Mutational analysis of a minibinder against a bS18 acetyltransferase

The target was the [ribosomal protein bS18]-alanine N-acetyltransferase from Eubacteriales.

Target sequence: MILIEKDNNTDLCRDIGVIEKECFSVPWTSRSIESQVLTDGSVAALIRDDRSDNRPVGYICGQSVSDECELYRIAVLPAYRKQGAADLLMTYFLDKCRESGIKNVFLEVRCDNEPAKRLYEKHGFCEVGRRRNYYTEPICDALIYKAEL

Starting binder sequence: MIEFNEEFVEELGSEKGRKRFLRDVHKILLQHPEHREELLREIEEAKEKYGLKADNPKIRAVFEAAIELTKEFLQ

The two are predicted to dock like this:
């Protein structure tokens, strides 16, 4: 697998769209993805399988303002999970944040998403807050995680 | 969602605070489509309560930008 940050926003938006449709019951629309990729402070990266014509197999994205960054989504195609792709994406993302002078990274996660919580905690995130019944279908609290860089 | 209170409005006096507000709006629009209509109403109410009366015209402008952005996601 090769981690590549693309200069071509069209390819990035298309490939995020492919991953979104496979990973989420309510995927981001093409318009929403473009909005994220083009916004000021955008941080995004893809991971590809170089043994399968560089097929996009996962992505990570967020948005920074000043010395703070919010991680919005990390996703890996089901067939490629448990192979370290999420760890590589997270490591890359946090390293890019450090290079940019970001001091704090925040994220929101469903309280019942144990695999995501373990991934975040492995990478230095700690719970710093909670929003009761913030997610729907099913109703679940949102945990607020923070990593200090 | 976003807590619209006097402390929040004071932060809108700085460019950093205004950018953070727009980022927070954008995050909700991307992450929580079920909240988009409620978010629009809350921003419009906050603009009426705080934004139209603010001495700093950039505060009114950032509320207008947030409303425009939210309406784009509701189309």
């Amino acid at each position: 697998m090769i981690l590549i940050e693309k200069d071509n926003n069209t390819d990035l938006c298309r490939d995020i769209g492919v991953i979104e449709k496979e990973c989420f019951s309510v995927p981001w629309t093409s318009r929403s993805i473009e909005s994220q990729v083009l916004t000021d402070g955008s941080v995004a990266a893809l991971i590809r399988d170089d043994r399968s014509d560089n097929r996009p197999v996962g992505y990570i994205c967020g948005q920074s303002v000043s010395d703070e960054c919010e991680l919005y989504r990390i996703a890996v195609l089901p067939a490629y999970r448990k192979q370290g792709a999420a760890d590589l994406l997270m490591t890359y993302f946090l390293d890019k944040c450090r290079e940019s002078g970001i001091k704090n990274v925040f994220l929101e996660v469903r309280c019942d998403n144990e695999p995501a919580k373990r991934l975040y905690e492995k990478h230095g995130f700690c719970e710093v807050g909670r929003r009761r019944n913030y997610y729907t279908e099913p109703i679940c609290d949102a945990l607020i995680y923070k990593a200090e860089l | 969602m976003i807590e619209f209170n006097e402390e929040f409005v004071e932060e809108l006096g700085s460019e950093k605070g205004r950018k953070r507000f727009l980022r927070d709006v954008h995050k909700i629009l991307l992450q929580h489509p079920e909240h988009r209509e409620e978010l629009l109403r809350e921003i419009e109410e906050a603009k009426e309560k705080y934004g139209l009366k603010a001495d700093n015209p950039k505060i009114r402008a950032v509320f207008e930008a947030a409303i425009e952005l939210t309406k784009e996601f509701l189309q």

All structures, gains, losses and neutral effects described here were computed rather than measured.

1. The first trial applied F8L+L30I+H32F to the starting design, which served as the initial reference. In binder helix 2, L30 lay against target W28, S32 and Y72 and made a backbone hydrogen bond to W28. The binder's loop residue H32 rested on target Y134 and Y135, while F8, in helix 1, had no lasting contact. The predicted interface was better than that of the reference, and this variant took its place. I30 touched target W28, S32 and Q36, F32 only grazed Y134, and L8 stayed clear of the target. Binder Q31 also came to rest on target W28, although some contacts elsewhere were lost. This trial alone could not apportion the gain.

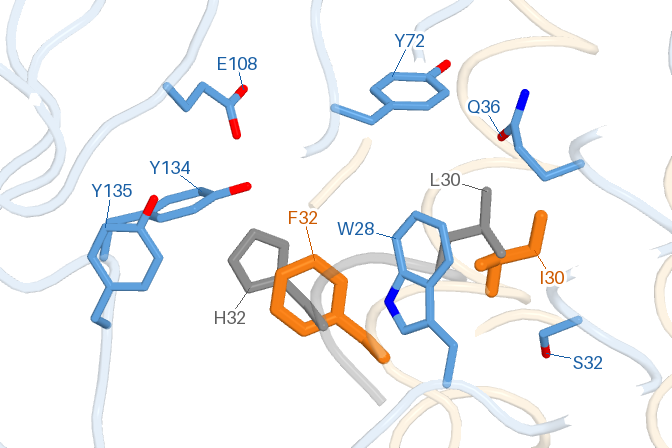
L30I+H32F near target W28, S32, Q36 and Y134, with old side chains in gray, new ones in orange and target residues in blue. Dashes in these pictures mark polar contacts in a single prediction; the text counts only contacts that most of the models share.

2. I30L restored leucine where isoleucine had touched target W28, S32 and Q36. The mutation weakened predicted binding. Leucine regained the contact with target Y72 and the backbone hydrogen bond to W28, and polar contacts returned elsewhere, so the contacts did not explain the loss. The shape of isoleucine may simply have suited this site better.

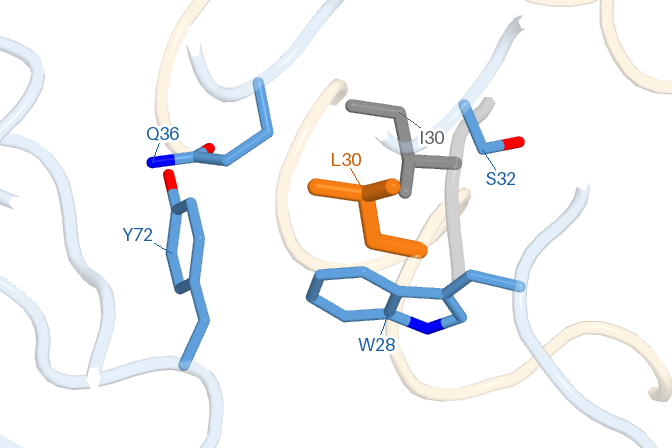
I30L beside target W28, S32, Q36 and Y72.

3. K16R+R36Y changed a helix 2 lysine that lay on target S66 and paired with D67, and a helix 3 arginine that brushed target S32. The pair was a loss for computed binding. R16 kept the salt bridge but left target S66, and Y36 made no lasting contact. Either mutation could have been responsible.

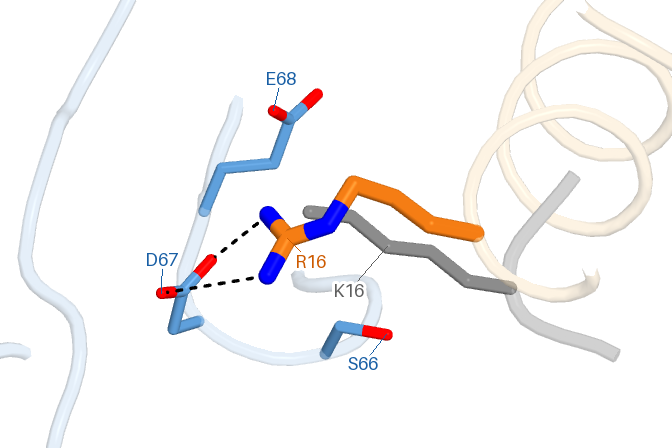
K16R beside target S66, D67 and E68.

4. K27V+I30N+Q31K altered the end of helix 2. Binder K27 had lain against target Y72 and formed salt bridges with E70 and E108, I30 had touched W28, S32 and Q36, and Q31 had rested on W28. The modelled interface was far worse than that of the reference. The binder could not be placed reliably, so new contacts were unknown. Removing both a charge partner for the acidic residues and a hydrophobic partner for the tryptophan was a plausible cause.

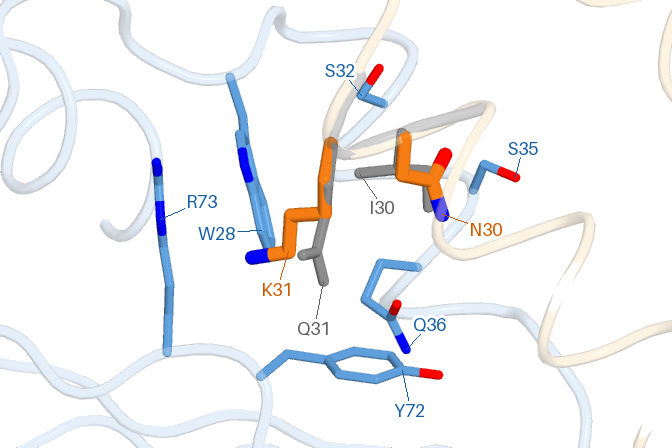
I30N+Q31K laid onto the reference pose, near target W28, S32, Q36 and Y72.

5. K16N+K19W+H26T replaced three helix 2 residues. K16 had contacted target S66 and D67, K19 had grazed V65, and H26 had hydrogen-bonded to S35 and touched T39. Together the mutations greatly weakened predicted binding, and no dependable arrangement of the complex emerged. Lost positive charge, the bulk of tryptophan or the short reach of threonine might each have contributed.

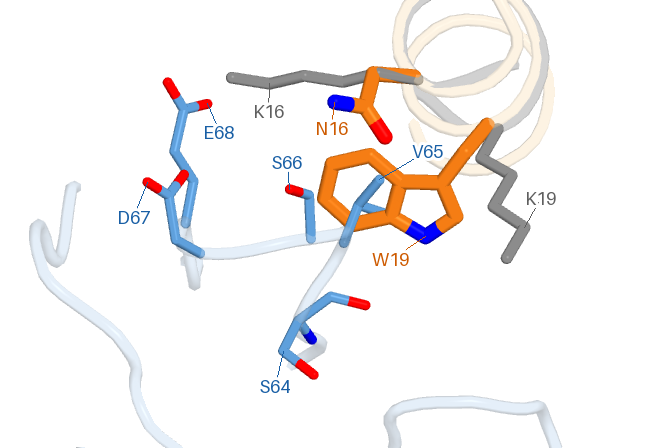
K16N+K19W laid onto the reference pose, near target V65, S66 and D67.

6. K16Y+R23Y+Q31R changed the lysine paired with target D67, a helix 2 arginine lying on target Q63 and V65, and the glutamine on target W28. The combination was a large loss for predicted binding. The binder's position was uncertain, leaving no contacts to interpret. The rigid tyrosine rings may have fitted poorly where flexible side chains had been.

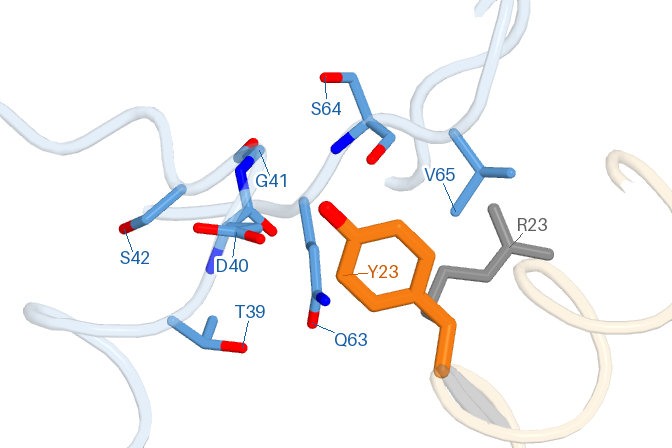
R23Y laid onto the reference pose, near target T39, Q63 and V65.

7. H26S+K27H shortened both the histidine that contacted target S35 and T39 and the lysine that bridged target E70 and E108. The computed interface was far poorer than that of the reference. The binder shifted, with S26 hydrogen-bonding to target Q36 and H27 to E70 and E108, while binder I30 left target S32 and Q31 left W28. A mostly neutral histidine probably substituted poorly for lysine between two carboxylates, although its effect was not separated from that of H26S.

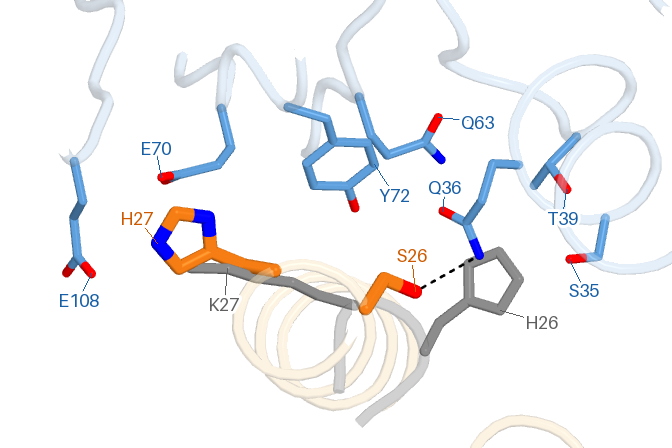
H26S+K27H among target S35, Q36, E70 and E108.

8. I30N alone placed a polar amide where isoleucine had met target W28, S32 and Q36. It sharply weakened predicted binding, and the complex had no well-defined geometry. Asparagine offers little nonpolar surface and is a poor helix former, so the position appeared to need a hydrophobic, helix-compatible residue. This mutation could by itself have accounted for the outcome of trial 4.

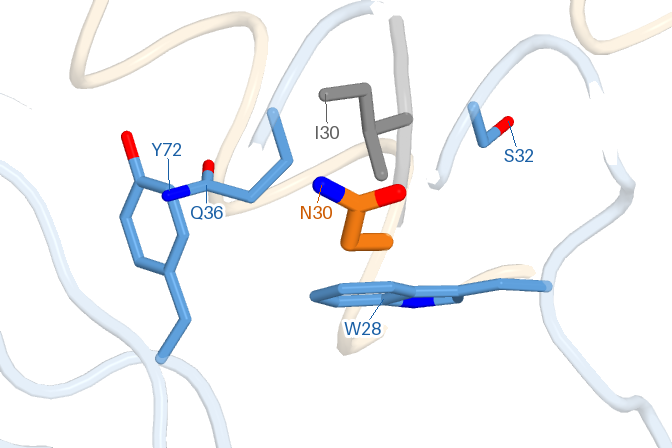
I30N beside target W28, S32, Q36 and Y72.

9. R36L replaced the helix 3 arginine that only brushed target S32. It was a loss for modelled binding. L36 made no persistent contact, and so small a change in contacts explained little. Since tyrosine here had also accompanied a loss, the arginine may have helped through its charge or by supporting the binder's fold.

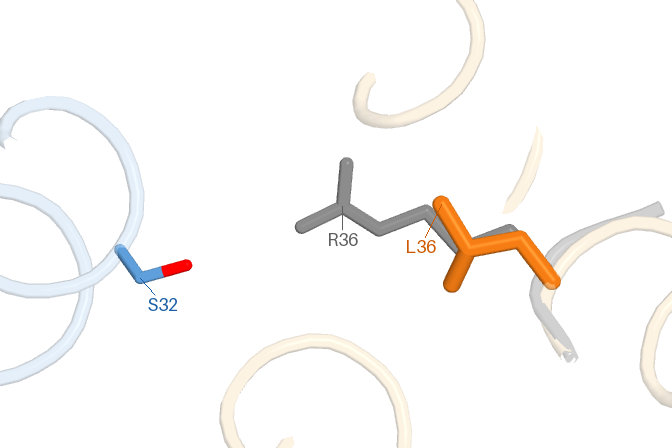
R36L near target S32.

10. Q31F put an aromatic ring at the end of helix 2, where glutamine had rested on target W28. The predicted interface was better than that of the reference, and the mutation was carried forward. F31 lay against both W28 and Y72 of the target, whose aromatic surfaces probably suited a flat, nonpolar ring better than an amide.

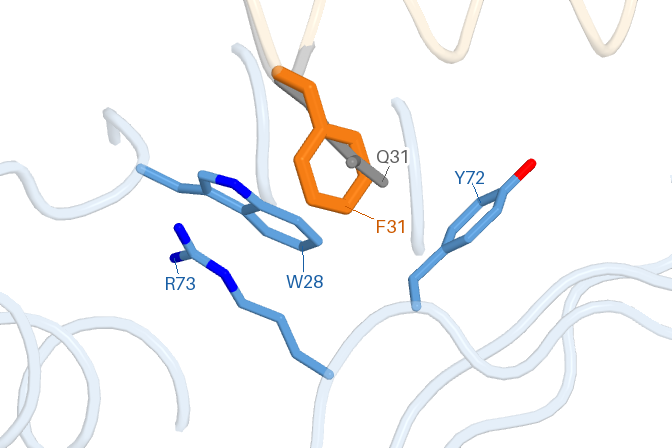
Q31F beside target W28, Y72 and R73.

11. R20M+K27R+F31M changed the helix 2 arginine paired with target E68, the lysine paired with E70 and E108, and the phenylalanine on W28 and Y72. These mutations greatly weakened computed binding. M20 touched target V65 but could form no salt bridge, R27 remained paired only with E108, and M31 still reached both rings. The lost charge pairing was a likely contributor, though no single mutation could be blamed.

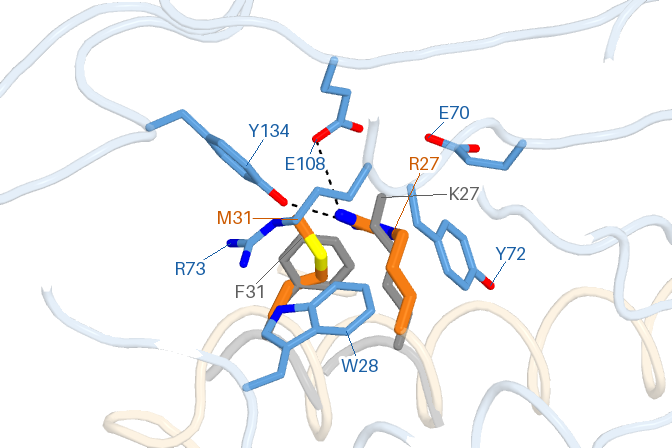
K27R+F31M among target W28, E70, Y72 and E108.

12. M1Y+K16Y+K19Y introduced tyrosines at the binder's N-terminus, which had no lasting contact, and at two lysines, of which K16 now touched target S66 and K19 grazed V65. The set was a large loss for predicted binding. No reliable placement was obtained. As in trials 5 and 6, exchanging basic residues on helix 2 for aromatic ones may have reduced attraction to the acidic surface around target D67 and E68.

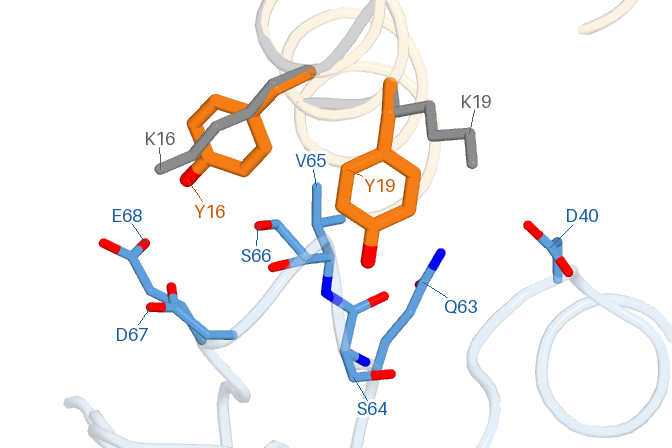
K16Y+K19Y laid onto the reference pose, near target D40, V65, S66 and D67.

13. E6D+R23L shortened a helix 1 glutamate with no lasting contact and replaced the arginine lying on target Q63 and V65. The modelled interface improved on the reference, and both mutations were retained. L23 kept the same partners and D6 stayed off the target, while binder K16 left target S66 and H26 left T39. Leucine plausibly covered the valine without bringing an unpaired charge, but a contribution from E6D could not be excluded.

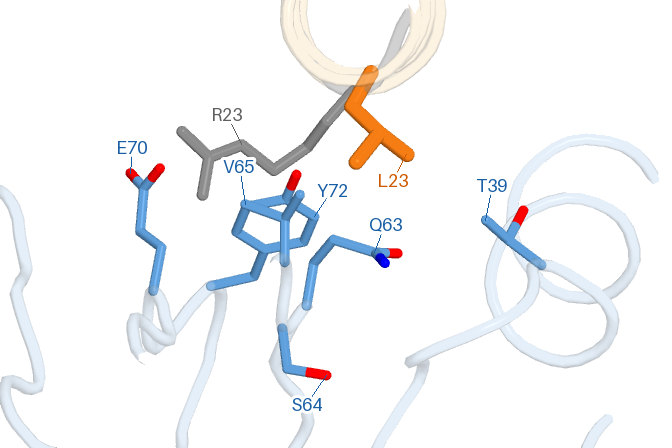
R23L beside target Q63 and V65.

14. K27Y+F32W+E72W changed the lysine bridging target E70 and E108, the loop phenylalanine now resting on Y134, and a helix 4 glutamate with a backbone hydrogen bond to target R31. The mutations strongly weakened predicted binding. Both tryptophans preserved the earlier contacts, and W72 also lay against target R31. Y27 touched target Y72 and hydrogen-bonded to E108, but the salt bridges were gone, which suggested that losing the lysine mattered most.

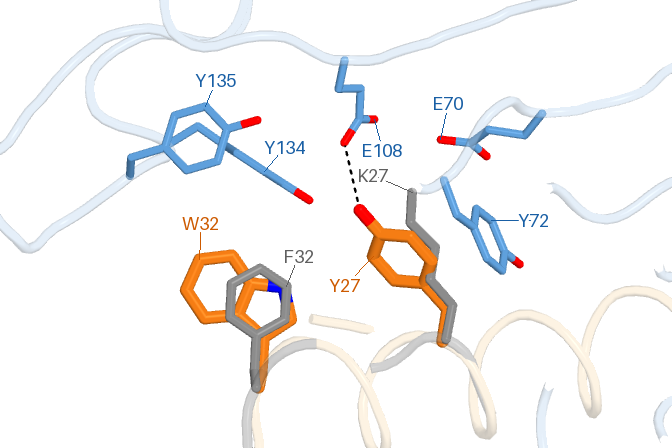
K27Y+F32W among target E70, Y72, E108 and Y134.

15. F31V substituted a small, branched side chain for the ring on target W28 and Y72. It was a large loss for computed binding. V31 reached only Y72, and despite new contacts elsewhere, binder L23 left target Q63 and I30 left Q36. Hydrophobicity alone was apparently insufficient without the reach to cover the tryptophan.

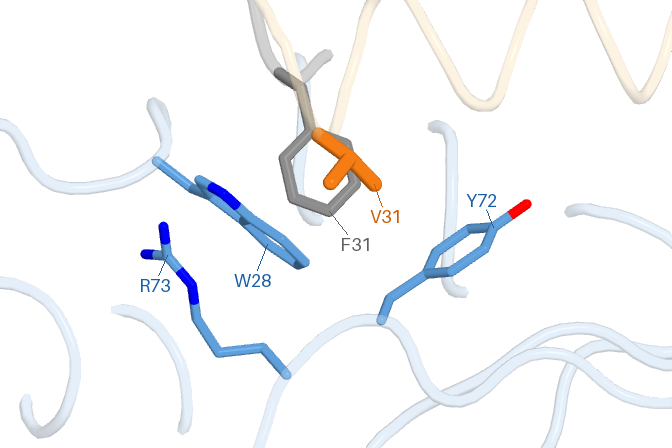
F31V beside target W28, Y72 and R73.

16. F31Q returned glutamine to the position where phenylalanine spanned target W28 and Y72. The predicted interface was worse than that of the reference. Q31 kept W28 but lost Y72, mirroring trial 10. The milder penalty than with valine may have reflected the retained tryptophan contact or glutamine's greater helix propensity.

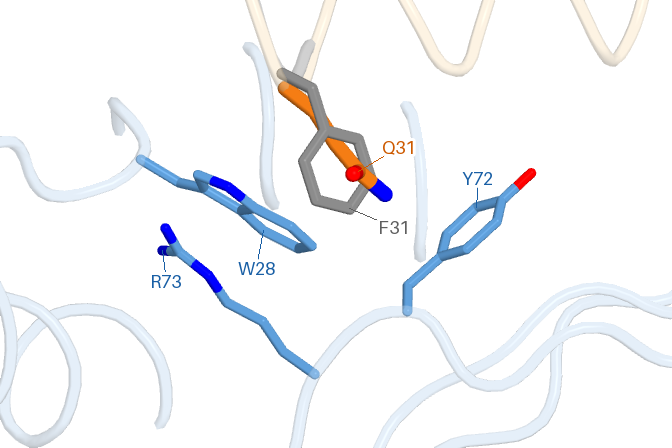
F31Q beside target W28, Y72 and R73.

17. Q75E added a negative charge at the binder's C-terminal residue, which grazed target R31. It left predicted binding about as it was, and the reference was kept. E75 likewise only skimmed the arginine, perhaps because the chain end was too mobile to hold a salt bridge.

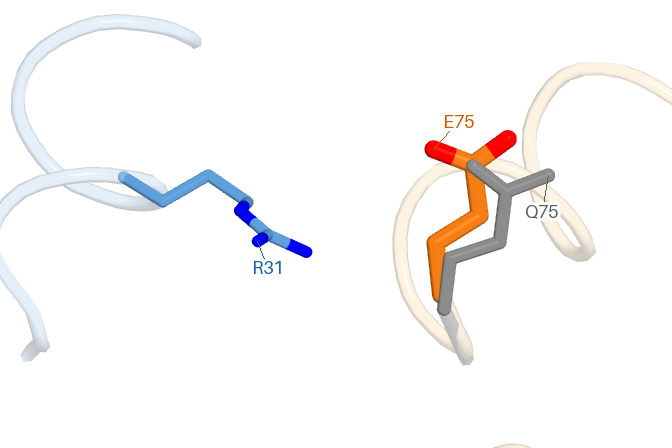
Q75E near target R31.

18. R20D+I30P reversed the charge paired with target E68 and put proline where isoleucine touched target W28, S32 and Q36. The pair was a large loss for modelled binding, with no trustworthy position for the binder. Aspartate would be expected to repel the glutamate and proline to distort helix 2, and either might have sufficed.

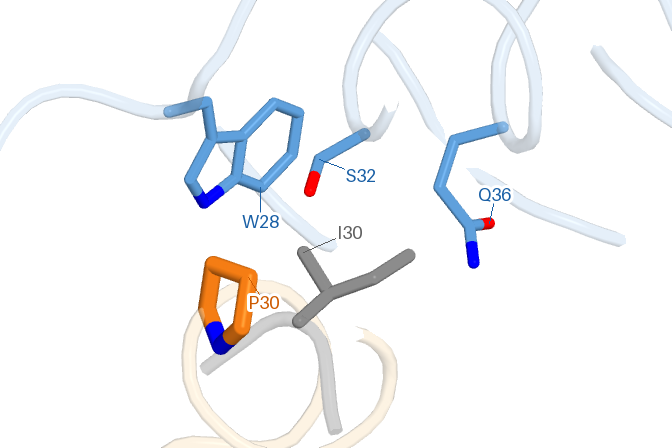
I30P laid onto the reference pose, near target W28, S32 and Q36.

19. F31Q+E37K combined removal of the ring on target W28 and Y72 with a charge reversal at a helix 3 position lacking stable contact. The computed interface was worse than that of the reference. Q31 touched only W28, and K37 did not engage the target. The resemblance to trial 16 suggested that F31Q explained the loss.

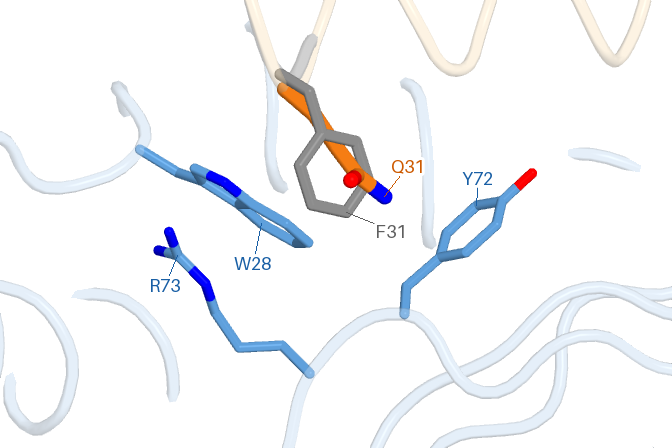
F31Q near target W28, Y72 and R73.

The best design was that of trial 13, which carried E6D+F8L+R23L+L30I+Q31F+H32F. It was predicted to bind far better than the starting design, and its interface was modelled with confidence.

Final binder sequence: MIEFNDELVEELGSEKGRKRFLLDVHKILIFFPEHREELLREIEEAKEKYGLKADNPKIRAVFEAAIELTKEFLQ

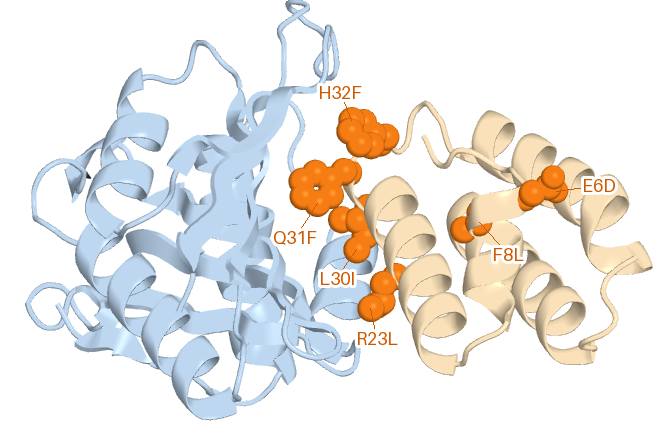
The final complex, with the target in pale blue, the binder in pale orange and side chains that differ from the start as orange spheres.

Overall, the predictions favored an interface carried by binder helix 2, with nonpolar and charged side chains matched to separate patches. The aromatic patch at target W28 and Y72 was best served by isoleucine at position 30 and phenylalanine at 31, both preferences supported by single mutations. Leucine at 23, on target Q63 and V65, and phenylalanine at 32, on Y134, entered only alongside other changes, so their individual value was less certain.

The favored design met the target's acidic residues with positive charge: binder K27 paired with target E70 and E108, R20 with E68, and, in the final model, K19 with D40. Binder H26 added a hydrogen bond to target S35. Every variant that replaced one of these four was predicted to bind far worse, although each also carried other mutations. The predictions argued against a polar residue or proline at position 30, a small or polar residue at 31, replacing binder R36 with a hydrophobic residue, and trading the basic residues of helix 2 for bulky aromatic ones.